Reading an antibody interface on an HPr family protein

The target is an HPr family phosphocarrier protein from Bacillota, and the binder is an antibody Fv with a heavy chain (HC) and a light chain (LC).

Target sequence: MIKQNIKFLTTGQFLTFSHTCKNLSSDVRIQDLENHNRVDINGKDLSELATIQLGLPFLLVIHGEDEKMARRMLKKYCA

Starting binder: VH: QITLKESGPTLVKPTQTLTLTCTFSGFSLSDGPYGVSWIRQPPGKALEWLASILVEDVKFYNPSLKSRLTVTKDTSKNQVVLTMTNMDPVDTATYYCARQDEKGFDYWGQGTLVTVSS VL: DIQMTQSPSSLSTSVGDRVTITCRASQDIFTALAWYQQKPGKAPKLLIYDASTLQSGVASRFSGSGSGTDFTFTISSLQPEDVATYFCQQDFAPVLTFGQGTKLEIK

Here is the predicted structure of the unmutated complex.
Amino acid sequence: MIKQNIKFLTTGQFLTFSHTCKNLSSDVRIQDLENHNRVDINGKDLSELATIQLGLPFLLVIHGEDEKMARRMLKKYCA
Amino acid sequence: QITLKESGPTLVKPTQTLTLTCTFSGFSLSDGPYGVSWIRQPPGKALEWLASILVEDVKFYNPSLKSRLTVTKDTSKNQVVLTMTNMDPVDTATYYCARQDEKGFDYWGQGTLVTVSS
Amino acid sequence: DIQMTQSPSSLSTSVGDRVTITCRASQDIFTALAWYQQKPGKAPKLLIYDASTLQSGVASRFSGSGSGTDFTFTISSLQPEDVATYFCQQDFAPVLTFGQGTKLEIK
């Protein structure tokens, strides 16, 4: 299981992030840093991604067989 | 080869509804990391973003115009349709559709001039 | 809305000169900024995204820099084919806005 801070700056980033996640076998979740139960977004679902606020930090959670490759492919969103 | 083309009426009377169609090729809105946006440019003025429609039918609208705008897509035909209600002479502009990706608007249609006058 | 203010509004200079255009955002947009070239009667062309990254197929004389609120677009050595209007665009969604443009001419 990999946990890392993530931030989105544009809606275009949701497009590429979602598309990348759909090609992964890992479960990819985006959660609140402080209140984990308030935001729990499926990274493979663009409609869910579009509900989060741009410019704010969140927690990226990756779990699965390809989680190391997933972290590498999603690193550009993790500042 | 990626192309987009706007089609629809070039002359509209005040209060009428404008319907524009963007027909595109070389990419899809059924999947992939793309969207299509509508942007207009009044003669001699700045560009103004109107609306975007992405894969999974995710939509965004310019808040100042949201009550007048509807964007829809038909992915089997590679088309996006913009509807703008209650047209006024200040809405006279060249209307563009453009492909949106993570980088920005990388491919644009040629644009269509819509004149609103009685 | 995030306002984008460009400077100057027009510029006339000579072939081979360095051209600098600035764009200021009314709030922090990080690096969510693109630069476009628009020739008369044509659709805009994307030159630079993420403030400083050159779009594929764009000549290396074009560059961009900046972050936060202050951004700069540069043509290192002006060519005759660079006569156009240039404008910035923030894509720090959800409301996308454009600068008013800078008309570039050769004297």

The site is mostly helical, with nonpolar side chains such as Leu9, Leu15 and Leu46 among polar ones such as Thr11 and His19 and the charged Lys22 and Lys76. All structures and outcomes here are computer predictions, and none is an experimental measurement.

Binder residues always carry HC or LC, and the others belong to the target. Numbering is sequential along each chain. Each design is made from and compared with the parent sequence, the best one so far.

What happens with HC Glu56Thr and LC Phe92Trp? HC Glu56 forms a salt bridge with Lys22, rests against Leu46 and hydrogen-bonds to its backbone, while lying near the like-charged Asp45. LC Phe92 covers Leu9 and Gly55.

Result: The pair is expected to hurt greatly, and the parent sequence stays. No reliable binding arrangement emerges. Threonine cannot form the salt bridge and tryptophan needs more room, so either swap could be responsible.

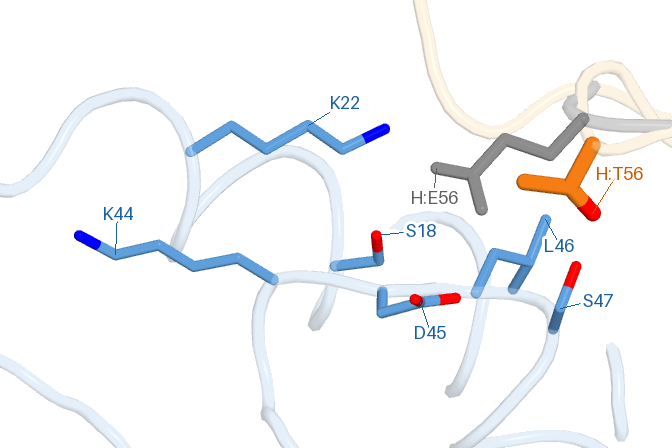
HC Glu56Thr is laid onto the parent's pose, with the old side chain gray, the new one orange and target residues, including Lys22, Asp45 and Leu46, blue. Throughout, dashed lines are the polar contacts of just the one model drawn; only those that persist from model to model count as bonds in the text.

How does a design with HC Pro33Trp, HC Glu56Met, HC Gln100Thr and LC Thr31Val fare? HC Pro33 sits against Leu15 and His19, and HC Glu56 pairs with Lys22. HC Gln100 grazes Thr11, Gly12 and Leu15, as LC Thr31 does Leu9.

Result: It is predicted to bind much more weakly and is dropped. Its placement is too uncertain to read contacts from. Losing the charge, or putting a bulky ring where a compact proline sits, may contribute.

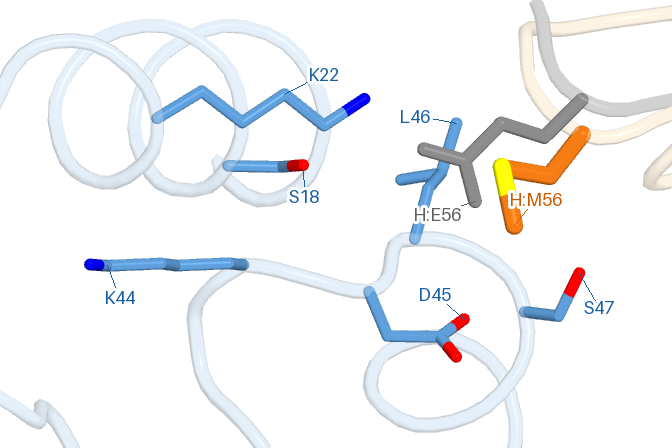
HC Glu56Met is overlaid on the parent's pose near target Lys22, Asp45 and Leu46.

What does HC Asp31Thr do alone? This aspartate, in the first HC binding loop, has no lasting contact with the target.

Result: The swap is computed to be favorable and enters the parent sequence. HC Thr31 hydrogen-bonds through its backbone to His19, and elsewhere LC Pro94 settles against Thr11. Since the bond uses the backbone, threonine may act by adjusting how the loop sits.

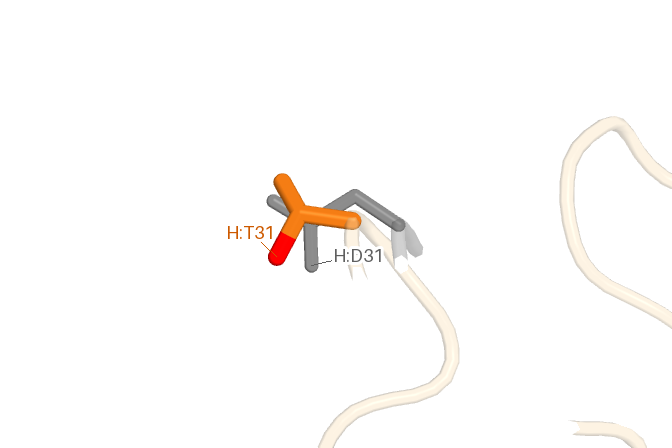
HC Asp31Thr is shown with no target residue near enough to draw.

What follows from HC Val55Thr? The valine, in the second HC binding loop, lightly brushes Leu15 and Leu46.

Result: Binding is predicted to be weaker, so the valine stays. Threonine makes the same light contacts, which leaves the loss unexplained, although a hydroxyl may suit the neighboring leucines less than a methyl does.

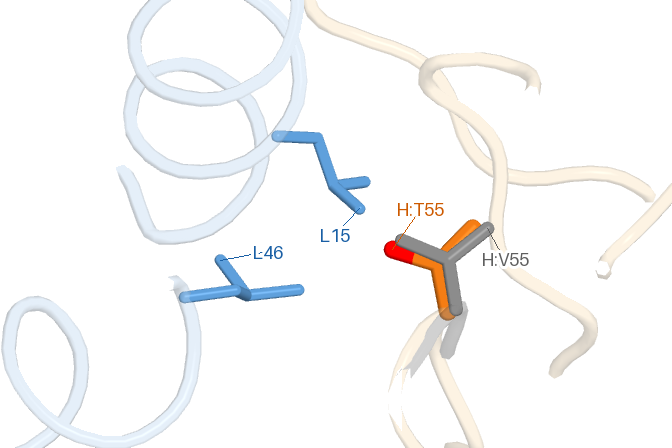
HC Val55Thr appears beside target Leu15 and Leu46.

What if HC Thr31Ala and HC Gly32Ser join LC Phe30Tyr and LC Phe92Val? HC Thr31 bonds to His19, which HC Gly32 just reaches. Both LC phenylalanines lie against Leu9 and Gly55, and LC Phe92 also meets Leu54.

Result: The combination is computed to be strongly unfavorable and is set aside, with no dependable complex to inspect. Valine would cover less nonpolar surface than a ring, and serine may restrict the HC loop, but the effects cannot be separated.

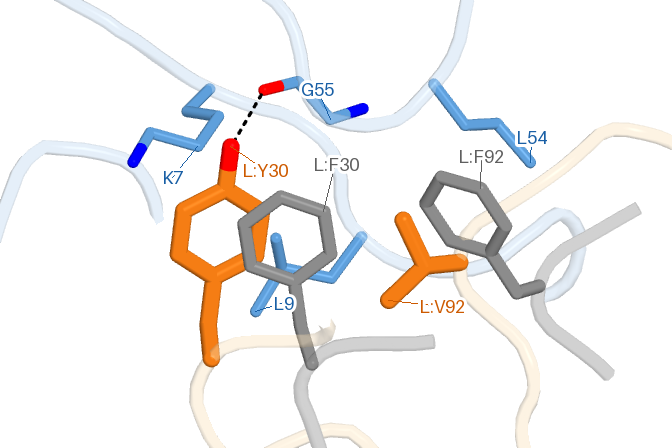
LC Phe30Tyr and LC Phe92Val are drawn with target Lys7, Leu9, Leu54 and Gly55.

How does HC Val55Thr behave alongside LC Pro94His? The valine skims Leu15 and Leu46, while the proline, in the third LC binding loop, leans on Thr11.

Result: These swaps are expected to hurt, and neither is kept. HC Thr55 retains its faint contacts. LC His94 hydrogen-bonds to Thr11 and the Ala50 backbone and touches Leu54. New bonds need not bring a net gain, perhaps because polar groups must shed water to form them, and the HC swap alone is already unfavorable.

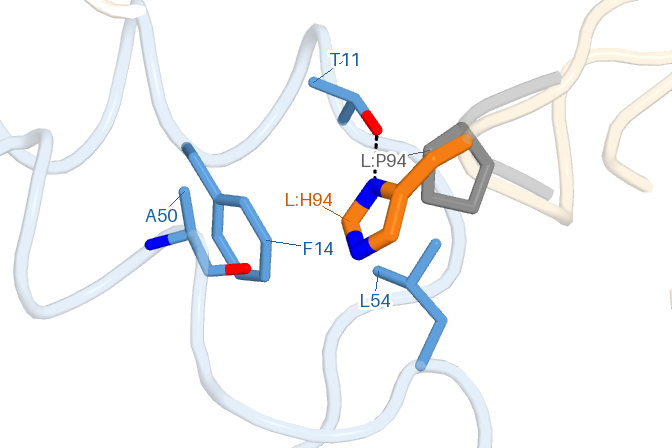
LC Pro94His is shown among target Thr11, Phe14, Ala50 and Leu54.

What comes of HC Gly35Asp, HC Asp101Glu, LC Phe30Tyr and LC Thr31Val? HC Gly35 and HC Asp101 both graze Leu15, the latter also Gly12. LC Phe30 rests on Leu9 and Gly55, and LC Thr31 just reaches Leu9.

Result: Predicted binding is far weaker, leaving the parent sequence unchanged. The binder finds no convincing position. One possible cause is the added charge and bulk next to nonpolar Leu15.

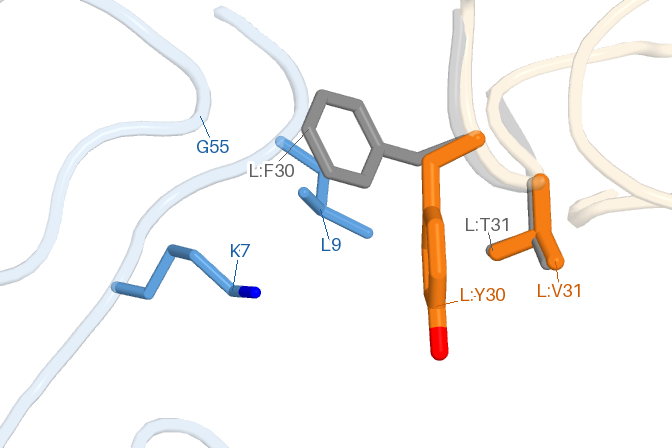
LC Phe30Tyr and LC Thr31Val are placed on the parent's pose with target Lys7, Leu9 and Gly55.

What about HC Thr31Ile, HC Pro33Ala, HC Glu102Asp and LC Phe92Val? HC Thr31 bonds to His19, HC Pro33 meets Leu15 and His19, and LC Phe92 covers Leu9, Leu54 and Gly55. HC Glu102, in the third HC binding loop, lies along Gly12, Gln13 and Thr16, hydrogen-bonds to Thr16 and Tyr77, and forms a salt bridge with Lys76.

Result: This set is expected to hurt badly and is discarded. Its contacts cannot be assigned with confidence. Aspartate keeps the charge but shortens the reach, and alanine and valine offer less surface, so several losses may add up.

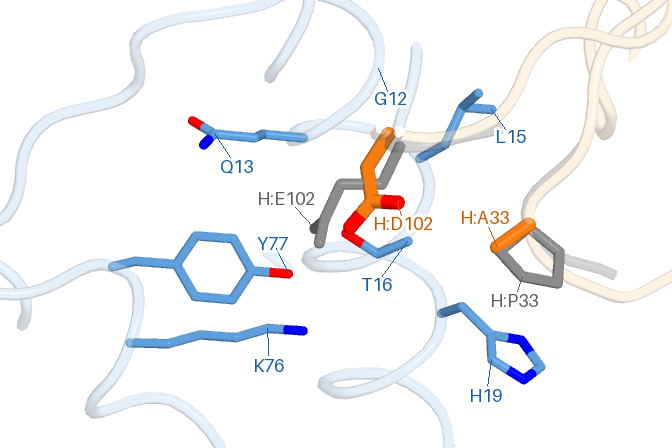
HC Glu102Asp and HC Pro33Ala appear with target residues including Leu15, Thr16, His19, Lys76 and Tyr77.

How does the interface respond to HC Leu54Ile, HC Val58Thr, HC Phe60Leu and LC Phe30Gly? HC Leu54 nestles against Leu15 and Leu46, and HC Val58 against Leu46 and Ser47. HC Phe60 brushes Thr11 and Ala50, while LC Phe30 covers Leu9 and Gly55.

Result: The design is computed to be highly unfavorable and is not kept. No trustworthy pose remains. Together the swaps reshape or remove nonpolar surface, which probably spoils the fit to the target's leucines.

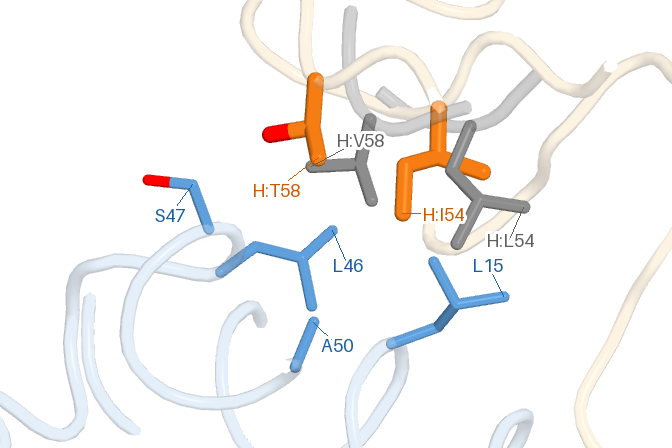
HC Val58Thr and HC Leu54Ile are shown with target Leu15, Leu46, Ser47 and Ala50.

Where do HC Thr31Asp, HC Gln100Gly, HC Glu102Leu and LC Asp91Glu lead? HC Thr31 bonds to His19, and HC Gln100 skims Thr11, Gly12 and Leu15. HC Glu102 engages Thr16, Lys76 and Tyr77, and LC Asp91 sits against Thr10.

Result: This design is predicted to bind much more weakly, so the parent sequence stands. Its binding geometry is unresolved. It undoes a helpful swap at HC position 31, and leucine cannot make glutamate's polar bonds, both plausible costs.

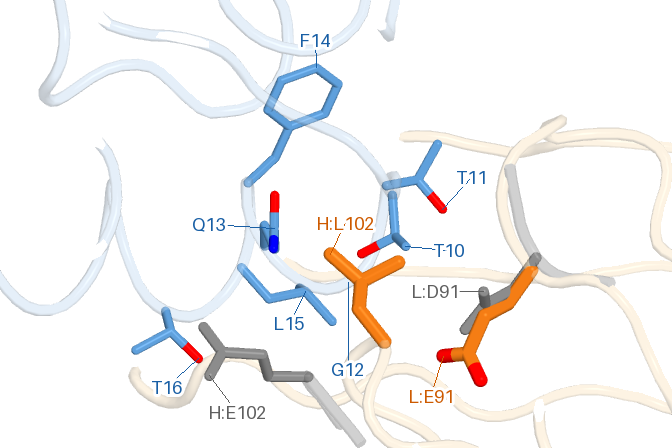
HC Glu102Leu and LC Asp91Glu are superimposed on the parent's pose beside target Thr10 through Thr16.

What difference does the single methyl of HC Gly32Ala make? The glycine has only a glancing contact with His19.

Result: The swap is expected to hurt greatly and is rejected. Alanine has no stable target contact, HC Thr31 loses its bond to His19, and HC Glu56 no longer rests against Leu46. Glycine probably allows a backbone shape or close approach that alanine cannot match.

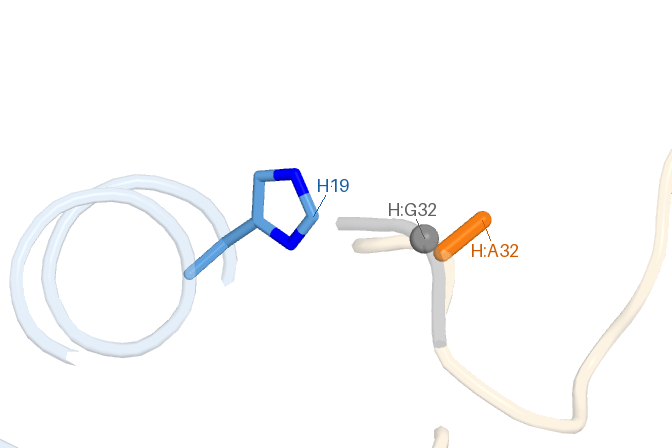
HC Gly32Ala is drawn next to target His19.

What is the effect of HC Phe60Tyr, HC Gln100Leu, HC Asp101Ser and LC Leu33Phe? The old contacts are all faint: HC Phe60 with Thr11 and Ala50, HC Gln100 with Thr11, Gly12 and Leu15, and HC Asp101 with Gly12 and Leu15. LC Leu33 makes none consistently.

Result: The design is predicted to bind more tightly and becomes the parent sequence. HC Tyr60 sits firmly against Thr11, HC Leu100 grazes Thr11 and Leu15, HC Ser101 brushes Gly12, and LC Phe33 still lacks a steady partner. HC Glu56 gains a hydrogen bond to the Ser47 backbone, while LC Phe30 lets go of Gly55 and LC Pro94 of Thr11. A better fit at Thr11 or less polarity near Leu15 may help, but no swap is isolated.

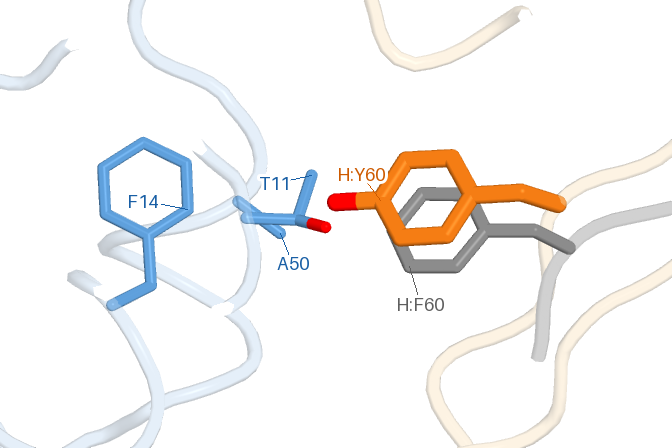
HC Phe60Tyr appears with target Thr11, Phe14 and Ala50.

What happens when HC Val55Thr comes with LC Leu96Trp? The valine still skims Leu15 and Leu46, and the leucine, in the third LC binding loop, has no regular target contact.

Result: The pair is expected to help, and both swaps are carried forward. LC Trp96 reaches Thr11, while HC Thr55 keeps the same light contacts. HC Leu100 closes on Leu15 and LC Phe30 regains Gly55, though HC Glu56 loses its Ser47 bond and LC Phe92 its hold on Leu9. Because the HC swap alone is unfavorable in an earlier parent, the large ring filling space near Thr11 is the likelier cause, though it is not tested alone.

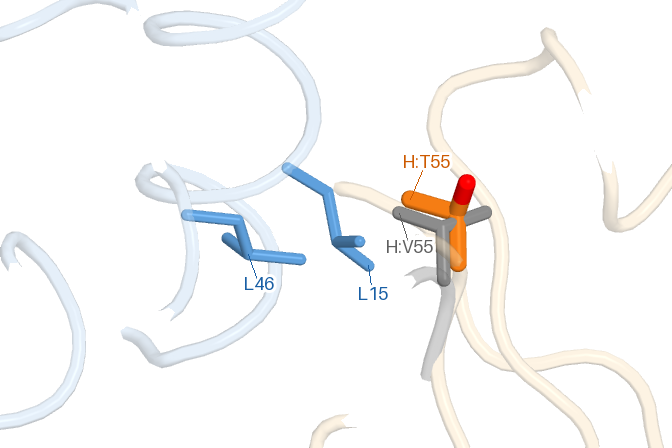
HC Val55Thr is shown near target Leu15 and Leu46.

How do HC Tyr60Phe, HC Glu102Leu, LC Thr31Asn and LC Trp96Leu fare? HC Tyr60 and LC Trp96 both press on Thr11, HC Glu102 bonds to Thr16, Lys76 and Tyr77, and LC Thr31 grazes Leu9.

Result: They are computed to be very unfavorable and are dropped. HC Leu102 rests only on Gln13, without the polar bonds. HC Phe60 merely brushes Thr11 and Ala50, LC Leu96 loses steady contact, and LC Asn31 still grazes Leu9. Elsewhere HC Leu54 gains Thr11, HC Leu100 trades Leu15 for Thr11, LC Phe92 regains Leu9 and LC Phe30 loses Gly55. The new packing apparently cannot replace the lost bonds and ring contacts.

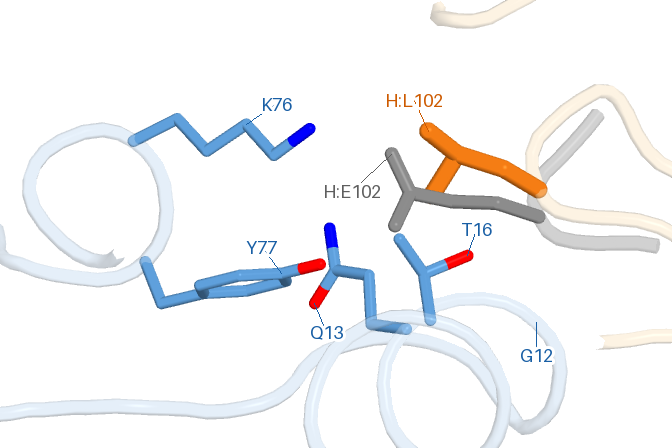
HC Glu102Leu is drawn with target Gly12, Gln13, Thr16, Lys76 and Tyr77.

What does HC Gly35Glu bring? This glycine in the first HC binding loop only just reaches Leu15.

Result: Much weaker binding is predicted, and glycine stays. With no reliable complex, the reason is a guess: a long, charged side chain may find neither room nor a partner beside Leu15.

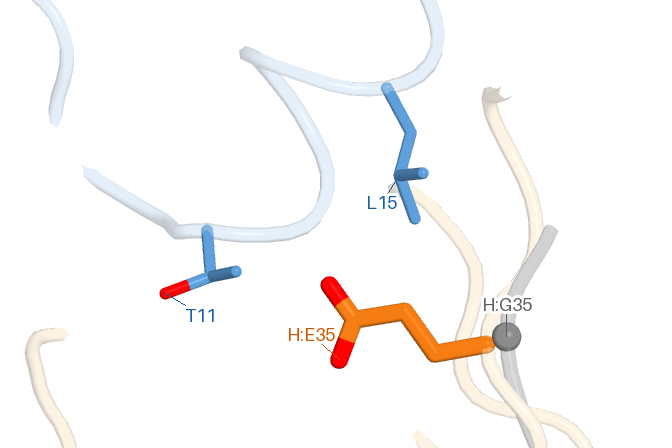
HC Gly35Glu is laid over the parent's pose near target Thr11 and Leu15.

What does HC Glu56Thr do by itself? The glutamate pairs with Lys22, touches Leu46 and bonds to its backbone, and sits near negatively charged Asp45.

Result: The swap is expected to hurt severely and is not adopted. Threonine still touches Leu46, but the salt bridge and hydrogen bond are gone. They appear to be worth more than any relief from repulsion by Asp45.

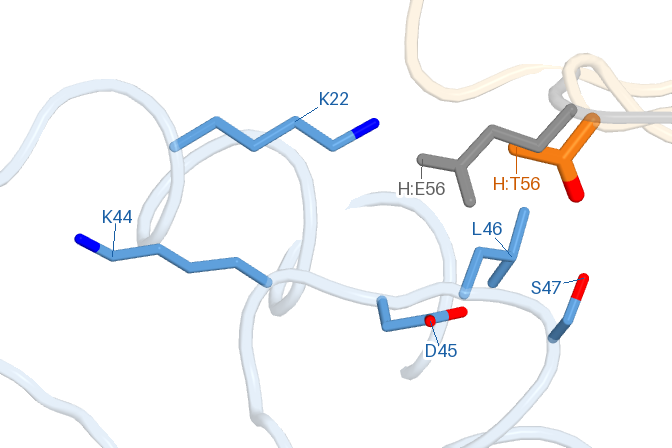
HC Glu56Thr appears with target Lys22, Lys44, Asp45, Leu46 and Ser47.

The best design overall carries HC Asp31Thr, HC Val55Thr, HC Phe60Tyr, HC Gln100Leu, HC Asp101Ser, LC Leu33Phe and LC Leu96Trp. It is predicted to bind far more tightly than the start, with a confidently modelled interface.

Final binder: VH: QITLKESGPTLVKPTQTLTLTCTFSGFSLSTGPYGVSWIRQPPGKALEWLASILTEDVKYYNPSLKSRLTVTKDTSKNQVVLTMTNMDPVDTATYYCARLSEKGFDYWGQGTLVTVSS VL: DIQMTQSPSSLSTSVGDRVTITCRASQDIFTAFAWYQQKPGKAPKLLIYDASTLQSGVASRFSGSGSGTDFTFTISSLQPEDVATYFCQQDFAPVWTFGQGTKLEIK

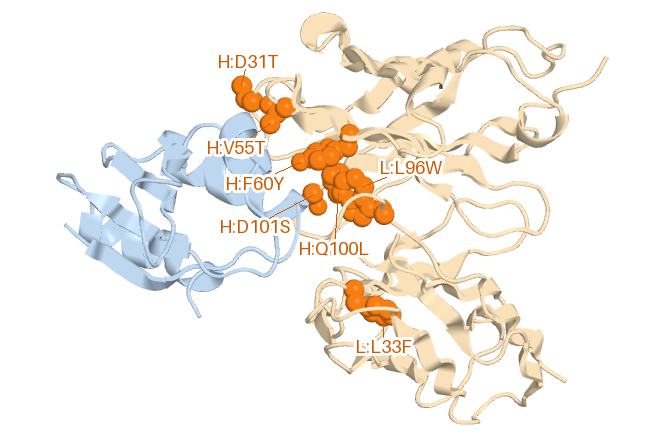
The whole final complex shows the target in pale blue and the binder in pale orange, with side chains that differ from the start as orange spheres.

The predictions favor a binder that covers this target's leucines with nonpolar side chains and meets its lysines with glutamates. HC Glu56, facing Lys22, has the most direct support. HC Glu102, facing Thr16, Lys76 and Tyr77, also looks important, though it changes only alongside other swaps. HC Pro33, HC Leu54, HC Val58 and HC Leu100 cover the Leu15 and Leu46 patch, while LC Phe30 and LC Phe92 cover Leu9, Leu54 and Gly55. The favored designs also place the aromatic HC Tyr60 and LC Trp96 against Thr11, and HC Thr31 near His19.

The predictions argue against enlarging HC Gly32, putting an acidic side chain in place of HC Gly35 and removing the charge of HC Glu56. Less directly, they discourage replacing HC Glu102 or shrinking the LC phenylalanines. As the glycines suggest, a position with little target contact is not necessarily free to change.